Designing a minibinder for an ABM domain protein

A tryptophan on one of the target's helices is the landmark of this site, which also offers leucines, prolines and several charged side chains. The target is an ABM domain-containing protein from leotiomyceta, and the binder has 63 residues. Every structure and binding outcome here comes from computation, not experiment.

Target sequence: MVYTIVVHLYAKPEAEAISKLKAKLVEASQVYSKDKETLSWFVMQDTSDERKFTIVERYLKESSQTYHLNNPYWKTFDPYVLPLLDAPMDLRRFEEMDTAQPGLAGKGPHVHEDSLDDTTVSSMYKDAE

Starting binder: GPKIPKDKADKAAKIAKEIKEMYKKEKDPKEGRKLTEMHLQMWLQRRFPEKSAKYLLKKLMSQ

Predicted complex (target, then binder):
Amino acid sequence: MVYTIVVHLYAKPEAEAISKLKAKLVEASQVYSKDKETLSWFVMQDTSDERKFTIVERYLKESSQTYHLNNPYWKTFDPYVLPLLDAPMDLRRFEEMDTAQPGLAGKGPHVHEDSLDDTTVSSMYKDAE
Amino acid sequence: GPKIPKDKADKAAKIAKEIKEMYKKEKDPKEGRKLTEMHLQMWLQRRFPEKSAKYLLKKLMSQ
């Protein structure tokens, strides 16, 4: 079962802290996305509060996080980021629920095949009136 | 107290030392200690069960 970690970060109010955090998170996403058995490691900034950032880490299974934890990049990332924060990181752990429809196995929990297929999308919206 | 394998406890002690070294250049000693504790807490939270992480944090910060 896919193992997901969601991390919320709150930057210091200075524009330089926000800018540095944003750039470092982009770099970290590029580095950590390559870790073995890491499905994705992506970063987001809140649309209303530029100080708020979120990391979503998705691993093939819970034990897969070990490959990420053994990446020595944390020795660069962690001491760079922590001084830029105005609060401790908020980290939560999840098991992704299986949202695949019967007969659509292999589509994953976050991709609906209909949105990628013109013929299926058309039939989906026939009754939208 | 929580049962923590000796090899894992020894690694945590080594890492705590490295983290302390990362922040010794901070001009404000209070800021350096705050960053050290935040960093060590985050490192432990990802690698140990909650009770073990709290125990190790308290022990290693007192050294």
């Amino acid at each position: 079962m896919v193992y997901t970690i969601v991390v919320h970060l709150y930057a210091k109010p200075e524009a330089e802290a926000i800018s540095k955090l944003k750039a470092k998170l982009v770099e970290a996403s590029q580095v950590y996305s390559k870790d073995k058995e890491t499905l994705s490691w992506f970063v987001m900034q809140d649309t209303s509060d530029e100080r708020k950032f979120t990391i979503v880490e998705r691993y093939l299974k819970e034990s897969s996080q070990t490959y990420h934890l053994n990446n020595p990049y944390w020795k660069t990332f962690d001491p760079y980021v922590l001084p830029l924060l105005d609060a401790p990181m908020d980290l939560r752990r999840f098991e992704e629920m299986d949202t695949a429809q019967p007969g659509l196995a292999g589509k994953g929990p976050h991709v609906h095949e209909d949105s990628l297929d013109d013929t299926t999308v058309s039939s989906m919206y026939k009754d939208a009136e | 107290g929580p049962k923590i394998p000796k090899d894992k406890a020894d690694k945590a002690a080594k890492i705590a030392k490295e983290i302390k070294e990362m922040y010794k250049k901070e001009k404000d000693p209070k800021e350096g200690r705050k960053l050290t504790e935040m960093h060590l807490q985050m490192w432990l939270q990802r690698r140990f069960p909650e009770k073990s992480a709290k125990y190790l944090l308290k022990k290693l910060m007192s050294q």

On the binder's first helix, Ile15 meets target Trp74, Glu18 pairs with target Lys75, and Met22 and Tyr23 rest on target Pro79. On the second, Leu35, His39, Met42 and Trp43 cover the target's surface from Trp74 to Met89. Arg46 forms a salt bridge with target Glu57, and Arg47 lies against target Leu69.

All edits are to the binder. Each variant is compared with the working design, the best so far, which is initially the starting binder.

1. Q: Would a variant with valine in place of Ile15, arginine in place of His39 and glutamate in place of Arg46 beat the working design? A: Probably not; it is predicted to fall short. Glu46 puts negative charge near target Glu57 and Asp78, while Val15 and Arg39 lose target Trp74. Repulsion and lost packing may both contribute.

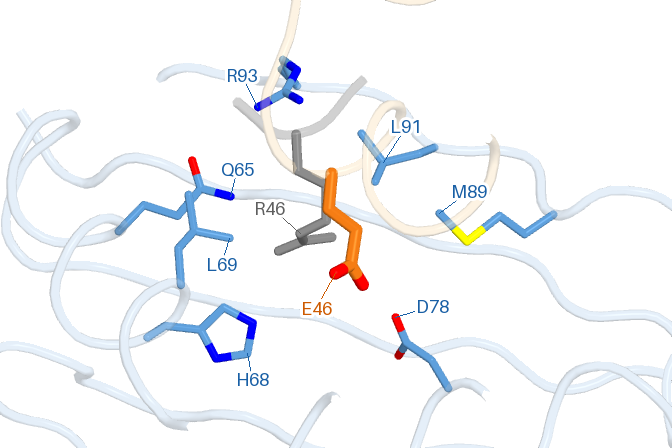
Glutamate (orange) in place of Arg46 (gray), with target residues including Gln65, Asp78 and Arg93 in blue. Each close-up shows one of several predicted models, with close polar atoms joined by dashes; the text follows the consensus of the predictions, so the two can differ.

2. Q: Does a variant with methionine in place of Arg46 bind better or worse? A: Worse; predicted binding drops. Methionine keeps target Leu91 and adds target Met89, but gives up target Leu69 and the salt bridge. The new contacts apparently do not cover the loss.

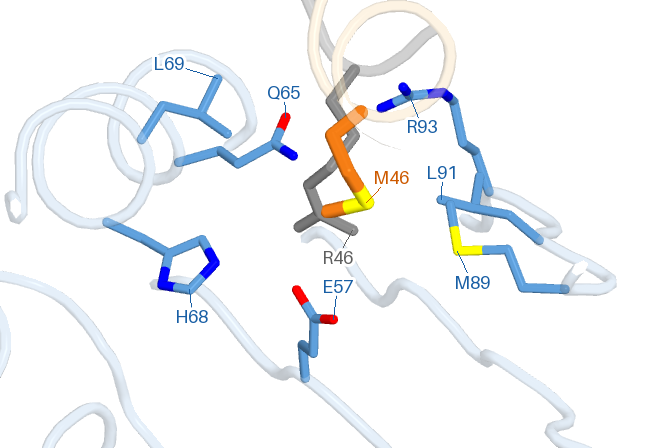
Methionine in place of Arg46, with target Glu57, Met89 and Leu91.

3. Q: With aspartate in place of Glu18, tryptophan in place of Glu31 and valine in place of Arg46, is the binder tighter or looser? A: Looser, by prediction. The salt bridges to target Lys75 and Glu57 both disappear, a plausible cost. Trp31, like the glutamate before it, only grazes target Lys12.

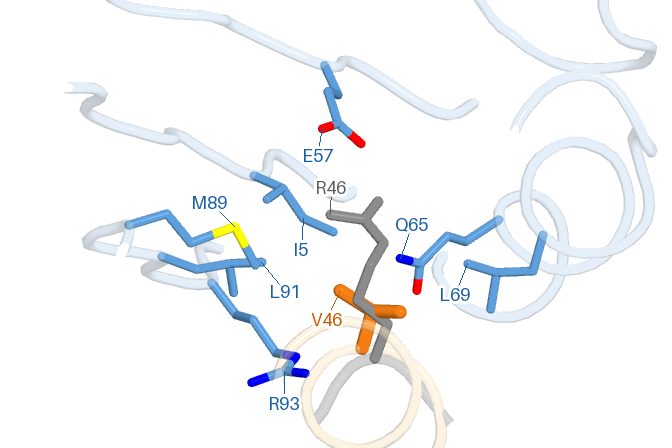
Valine in place of Arg46, with target Glu57, Leu69 and Leu91.

4. Q: Tighter or looser binding with glutamine in place of Tyr23? A: Neither, really, as modelled. Position 23 loses target Pro79, but binder His39 picks it up, so the tyrosine ring seems dispensable here.

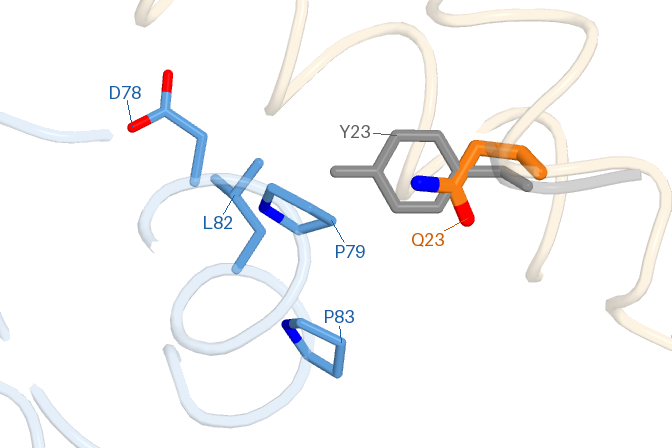
Glutamine in place of Tyr23, with target Pro79 and Pro83.

5. Q: Would arginine in place of Met22, alanine in place of Gly32 and aspartate in place of Arg46 give me a better binder? A: No, a worse one is predicted. Arg22 retains target Pro79 but not target Lys75, and position 32 stays out of contact. Acidic Asp46 cannot pair with target Glu57, which may be part of the cost.

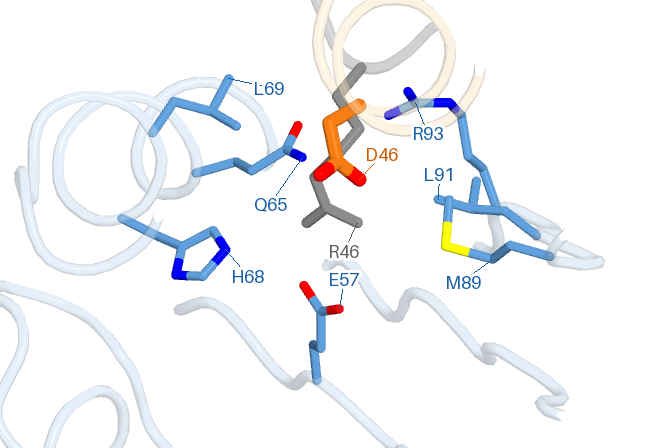
Aspartate in place of Arg46, with target Glu57, Gln65 and Leu69.

6. Q: If built, would a variant with arginine in place of His39, lysine in place of Arg46 and tyrosine in place of Arg47 beat the working design? A: Probably not; it is predicted to fall far short. All three edits alter the second helix's binding face, but the variant cannot be placed reliably, so contacts offer no explanation.

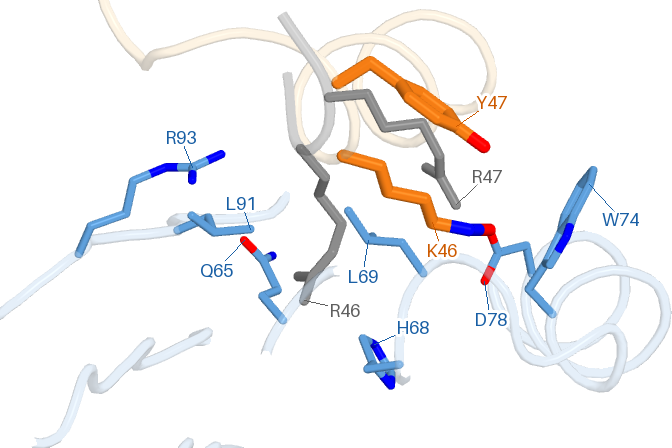
Lysine in place of Arg46 and tyrosine in place of Arg47, with target Leu69 and Trp74.

7. Q: Suppose I order glutamine in place of Glu31, methionine in place of Arg46 and leucine in place of Arg47. Is binding better or worse? A: Neither; it is computed to be about the same. Met46 lies against target Leu69 and Leu91, and Leu47 loses arginine's hydrogen bond to target Leu69. Binder Phe48 gains a backbone hydrogen bond to target Arg93. Since Met46 alone fares worse, one or both companion edits seem to compensate.

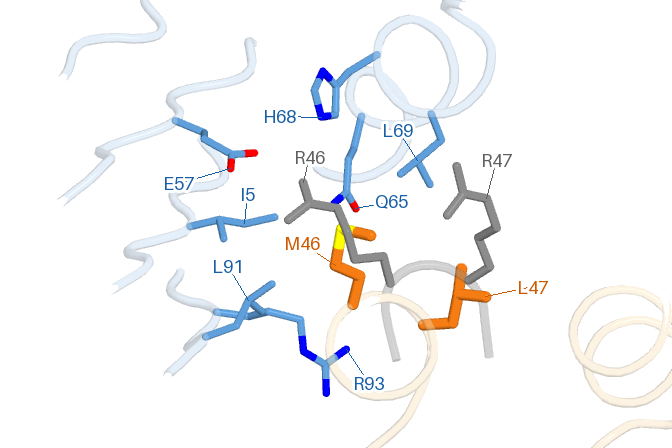
Methionine in place of Arg46 and leucine in place of Arg47, with target Leu69, Leu91 and Arg93.

8. Q: Is a variant with aspartate in place of Glu18, tyrosine in place of Leu35 and lysine in place of Arg47 a tighter or looser binder? A: Looser, in the model. Tyr35 adds a hydrogen bond to target Lys12. However, Asp18 loses target Lys75, Lys47 loses the hydrogen bond to target Leu69, and binder Ile15 and Trp43 leave target Trp74.

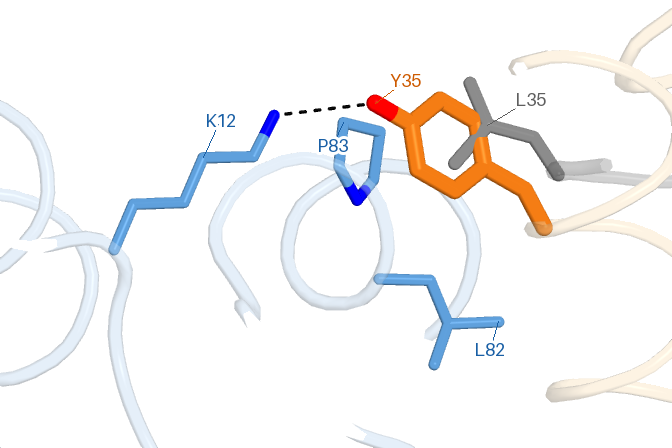
Tyrosine in place of Leu35, with target Lys12, Leu82 and Pro83.

9. Q: Tighter or looser with arginine in place of Glu18? A: Neither, by prediction. A like charge now faces target Lys75, so the old salt bridge may be worth little, or new hydrogen bonds to target Met89 and Arg93 may offset its loss.

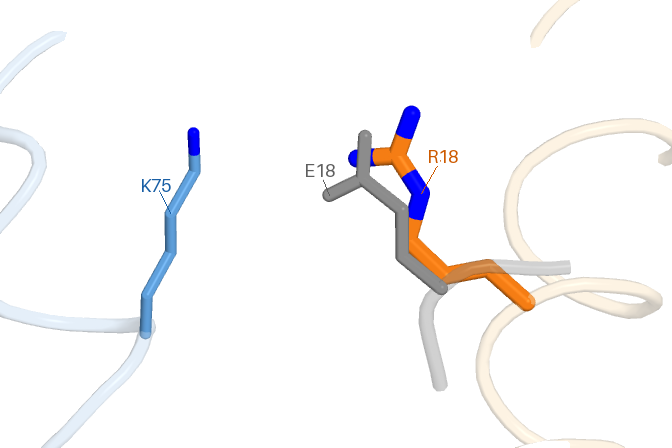
Arginine in place of Glu18, with target Lys75.

10. Q: Would leucine in place of both Tyr23 and Trp43, with serine in place of Arg46, give me a better binder? A: No, a far worse one is expected. Leu43 still meets target Trp74, but Leu23 loses target Pro79. Little Ser46 makes only backbone hydrogen bonds, leaving target Glu57, Leu69 and Leu91 without its predecessor's side chain.

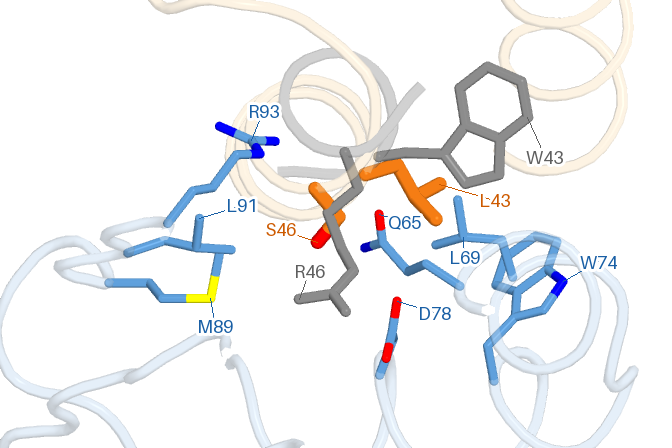
Serine in place of Arg46 and leucine in place of Trp43, with target Leu69, Trp74 and Leu91.

11. Q: Would a variant with tyrosine in place of Met42 beat the working design? A: Most likely, yes; predicted binding improves. On the second helix, Tyr42 keeps target Asp78 and Met89 and trades target Leu82 for Leu91. A broad ring with a polar tip plausibly suits this partly hydrophobic, partly charged patch. This variant becomes the working design.

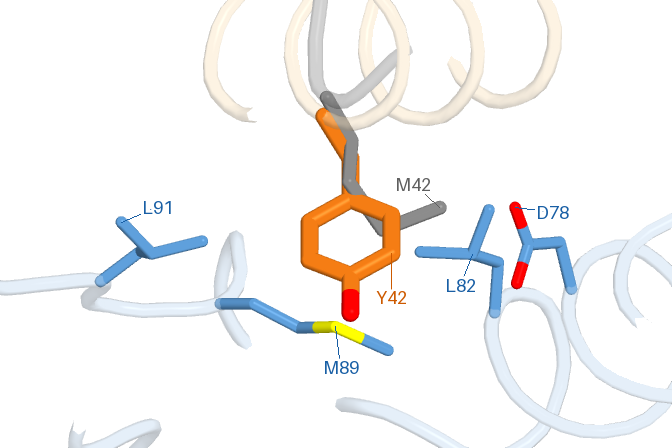
Tyrosine in place of Met42, with target Asp78, Leu82, Met89 and Leu91.

12. Q: Is binding better or worse with glutamine in place of His39, lysine in place of Arg46 and aspartate in place of Pro49? A: Better, as computed. Gln39 keeps target Asp78, Pro79 and Leu82. Lys46 gains a backbone hydrogen bond to target Gln65 but lacks the salt bridge in this model, and Asp49, in a loop, has no lasting contact. The contacts do not clearly explain the gain. All three edits carry forward.

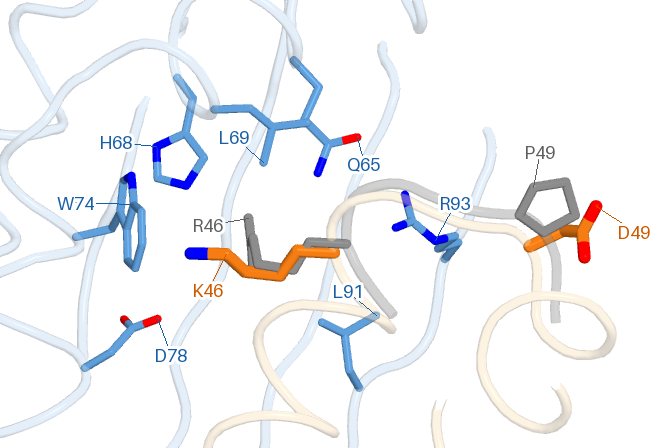
Lysine in place of Arg46 and aspartate in place of Pro49, with target Gln65, Leu69 and Arg93.

13. Q: With tyrosine in place of Lys34, glycine in place of Leu35 and valine in place of Phe48, is the binder tighter or looser? A: Far looser, by prediction. No dependable arrangement emerges. Glycine removes the side chain that meets target Pro83 and could weaken the second helix, but that is conjecture.

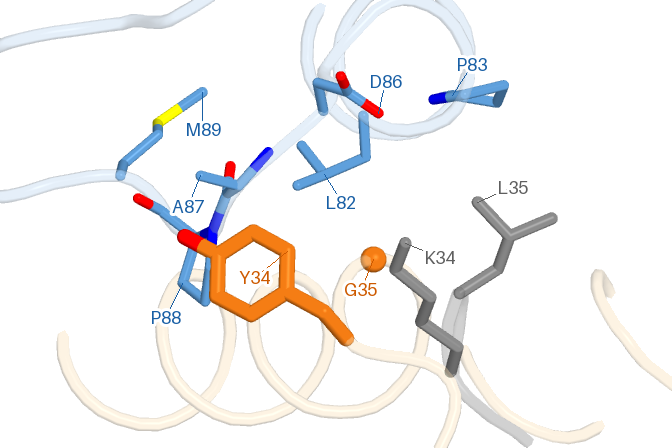
Tyrosine in place of Lys34 and glycine in place of Leu35, laid onto the working design's pose, with target Pro83 and Asp86.

14. Q: Tighter or looser with tryptophan in place of Lys46, phenylalanine in place of Arg47 and glutamate in place of Phe48? A: Much looser, as modelled. Two bulky rings might crowd target Leu69, where flexible side chains lie in the working design, but the binder's position is too uncertain to tell.

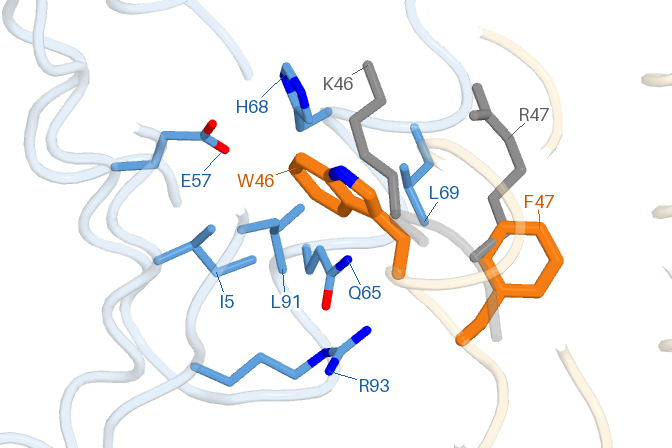
Tryptophan in place of Lys46 and phenylalanine in place of Arg47, with target Glu57 and Leu69.

15. Q: Would valine in place of both Tyr23 and Lys46, with tryptophan in place of Met38, give me a better binder? A: No, a far worse one is predicted. Val23 makes no lasting contact, and Trp38 leaves target Leu82 for the target loop from Leu85 to Pro88. Val46 loses the backbone hydrogen bonds to target Gln65 and Arg93. No single edit can be blamed.

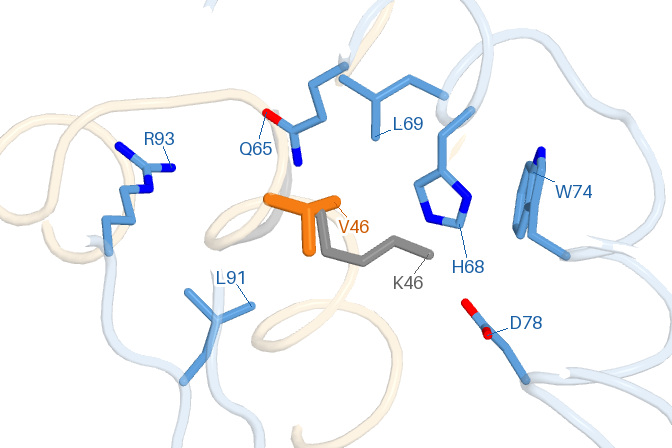
Valine in place of Lys46, with target Gln65, Leu69 and Leu91.

16. Q: Would a variant with asparagine in place of Gln45, arginine in place of Lys46 and isoleucine in place of Arg47 beat the working design? A: Probably not; it is predicted to fall far short. Arg46 pairs with target Glu57 again, and Ile47 keeps target Leu69. Yet the shorter Asn45 loses target Leu91, and more distant contacts with target Lys12, Trp74 and Pro88 vanish, suggesting a shifted fit.

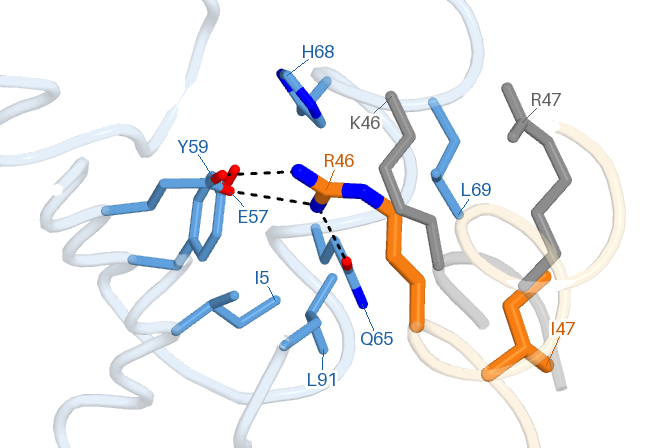
Arginine in place of Lys46 and isoleucine in place of Arg47, with target Glu57, Gln65 and Leu69.

17. Q: Does a variant with lysine in place of Met22, tyrosine in place of Leu35 and asparagine in place of Lys46 bind better or worse? A: Worse; computed binding drops. All three positions keep their partners, and Asn46 adds a hydrogen bond to target Gln65. Tyr35 bonds to target Lys12 while binder Glu31 loses its salt bridge to that lysine, possibly a poor exchange.

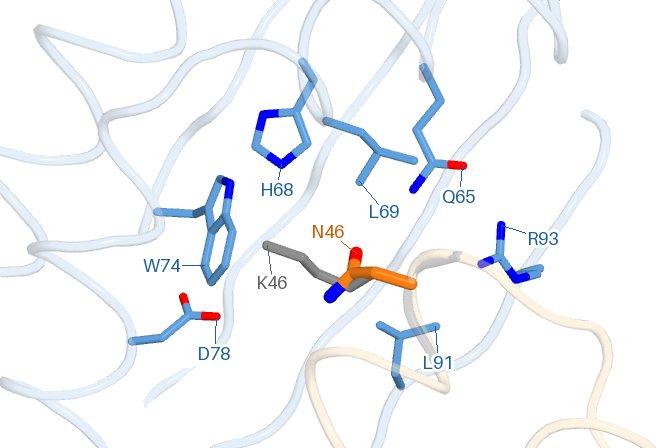
Asparagine in place of Lys46, with target Gln65, Leu69 and Arg93.

18. Q: With glutamate in place of both Lys11 and Lys14, and glutamine in place of Met22, is the binder tighter or looser? A: Tighter, by prediction. Neither glutamate has a steady target partner, Gln22 only brushes target Pro79, and binder Tyr23 settles onto target Pro83. The first helix's more negative charge may help, though the contacts leave the cause open. All three edits join the working design.

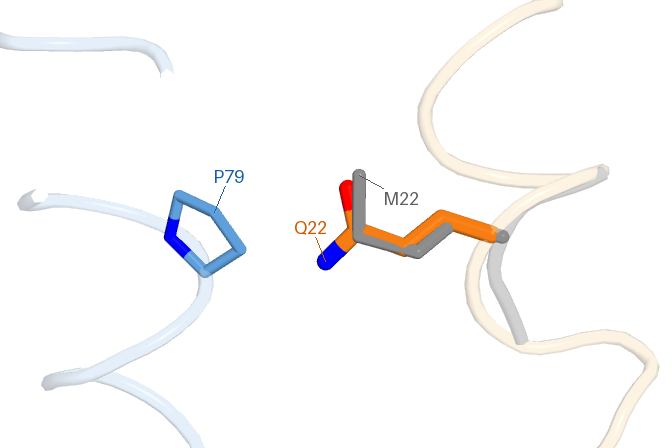
Glutamine in place of Met22, with target Pro79.

19. Q: Would histidine in place of Gln39 tighten or loosen binding? A: Loosen it, in the model. Both side chains meet target Asp78, Pro79 and Leu82, but with histidine, binder Tyr23 loses target Pro83 and binder Tyr42 loses target Phe77. This lone edit suggests that flexible glutamine lets its neighbours seat better. Gln39 stays.

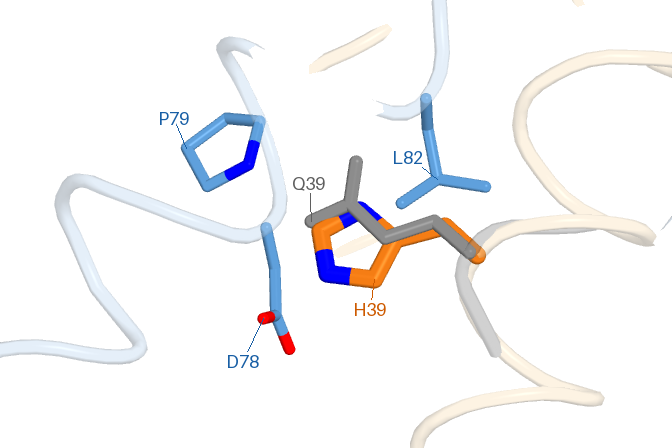
Histidine in place of Gln39, with target Asp78, Pro79 and Leu82.

The best design overall is variant 18, predicted to bind far better than the start, with a confidently modelled interface. Its new residues are Glu11, Glu14, Gln22, Gln39, Tyr42, Lys46 and Asp49.

Final binder: GPKIPKDKADEAAEIAKEIKEQYKKEKDPKEGRKLTEMQLQYWLQKRFDEKSAKYLLKKLMSQ

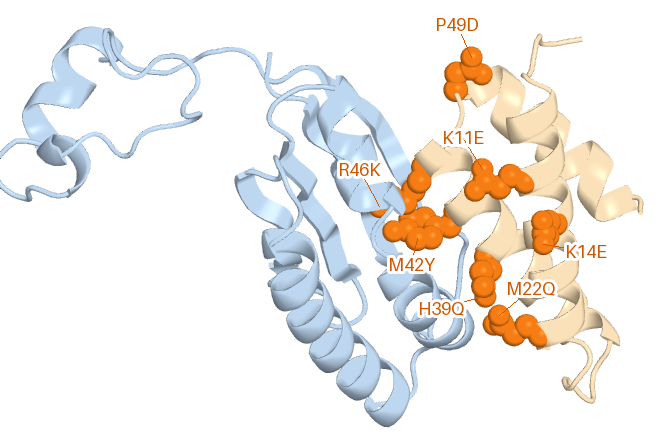
The final complex, with the target pale blue, the binder pale orange and side chains that differ from the start as orange spheres.

The predictions favor an interface carried mainly by the binder's second helix. Single edits support tyrosine at 42, against target Phe77, Asp78, Met89 and Leu91, and glutamine over histidine at 39. At 46 they favor a long, positive side chain: in the final model, lysine pairs with target Glu57, hydrogen-bonds to target His68 and lies along target Leu69 and Leu91. Methionine there breaks even only alongside other edits.

Around this core, the favored design keeps hydrophobic Ile15 and Trp43 on target Trp74, Tyr23 and Leu35 on target Pro83, and Met38 on target Leu82, Ala87 and Pro88. Binder Glu31 pairs with target Lys12, and the long side chains of Gln45 and Arg47 reach target Leu91 and Leu69, respectively.

The predictions disfavor acidic, short or bulky aromatic residues at binder position 46, arginine at 39, and glycine or tyrosine at 35. Each appears only among other edits, so these warnings are less certain than the preferences for Tyr42 and Gln39.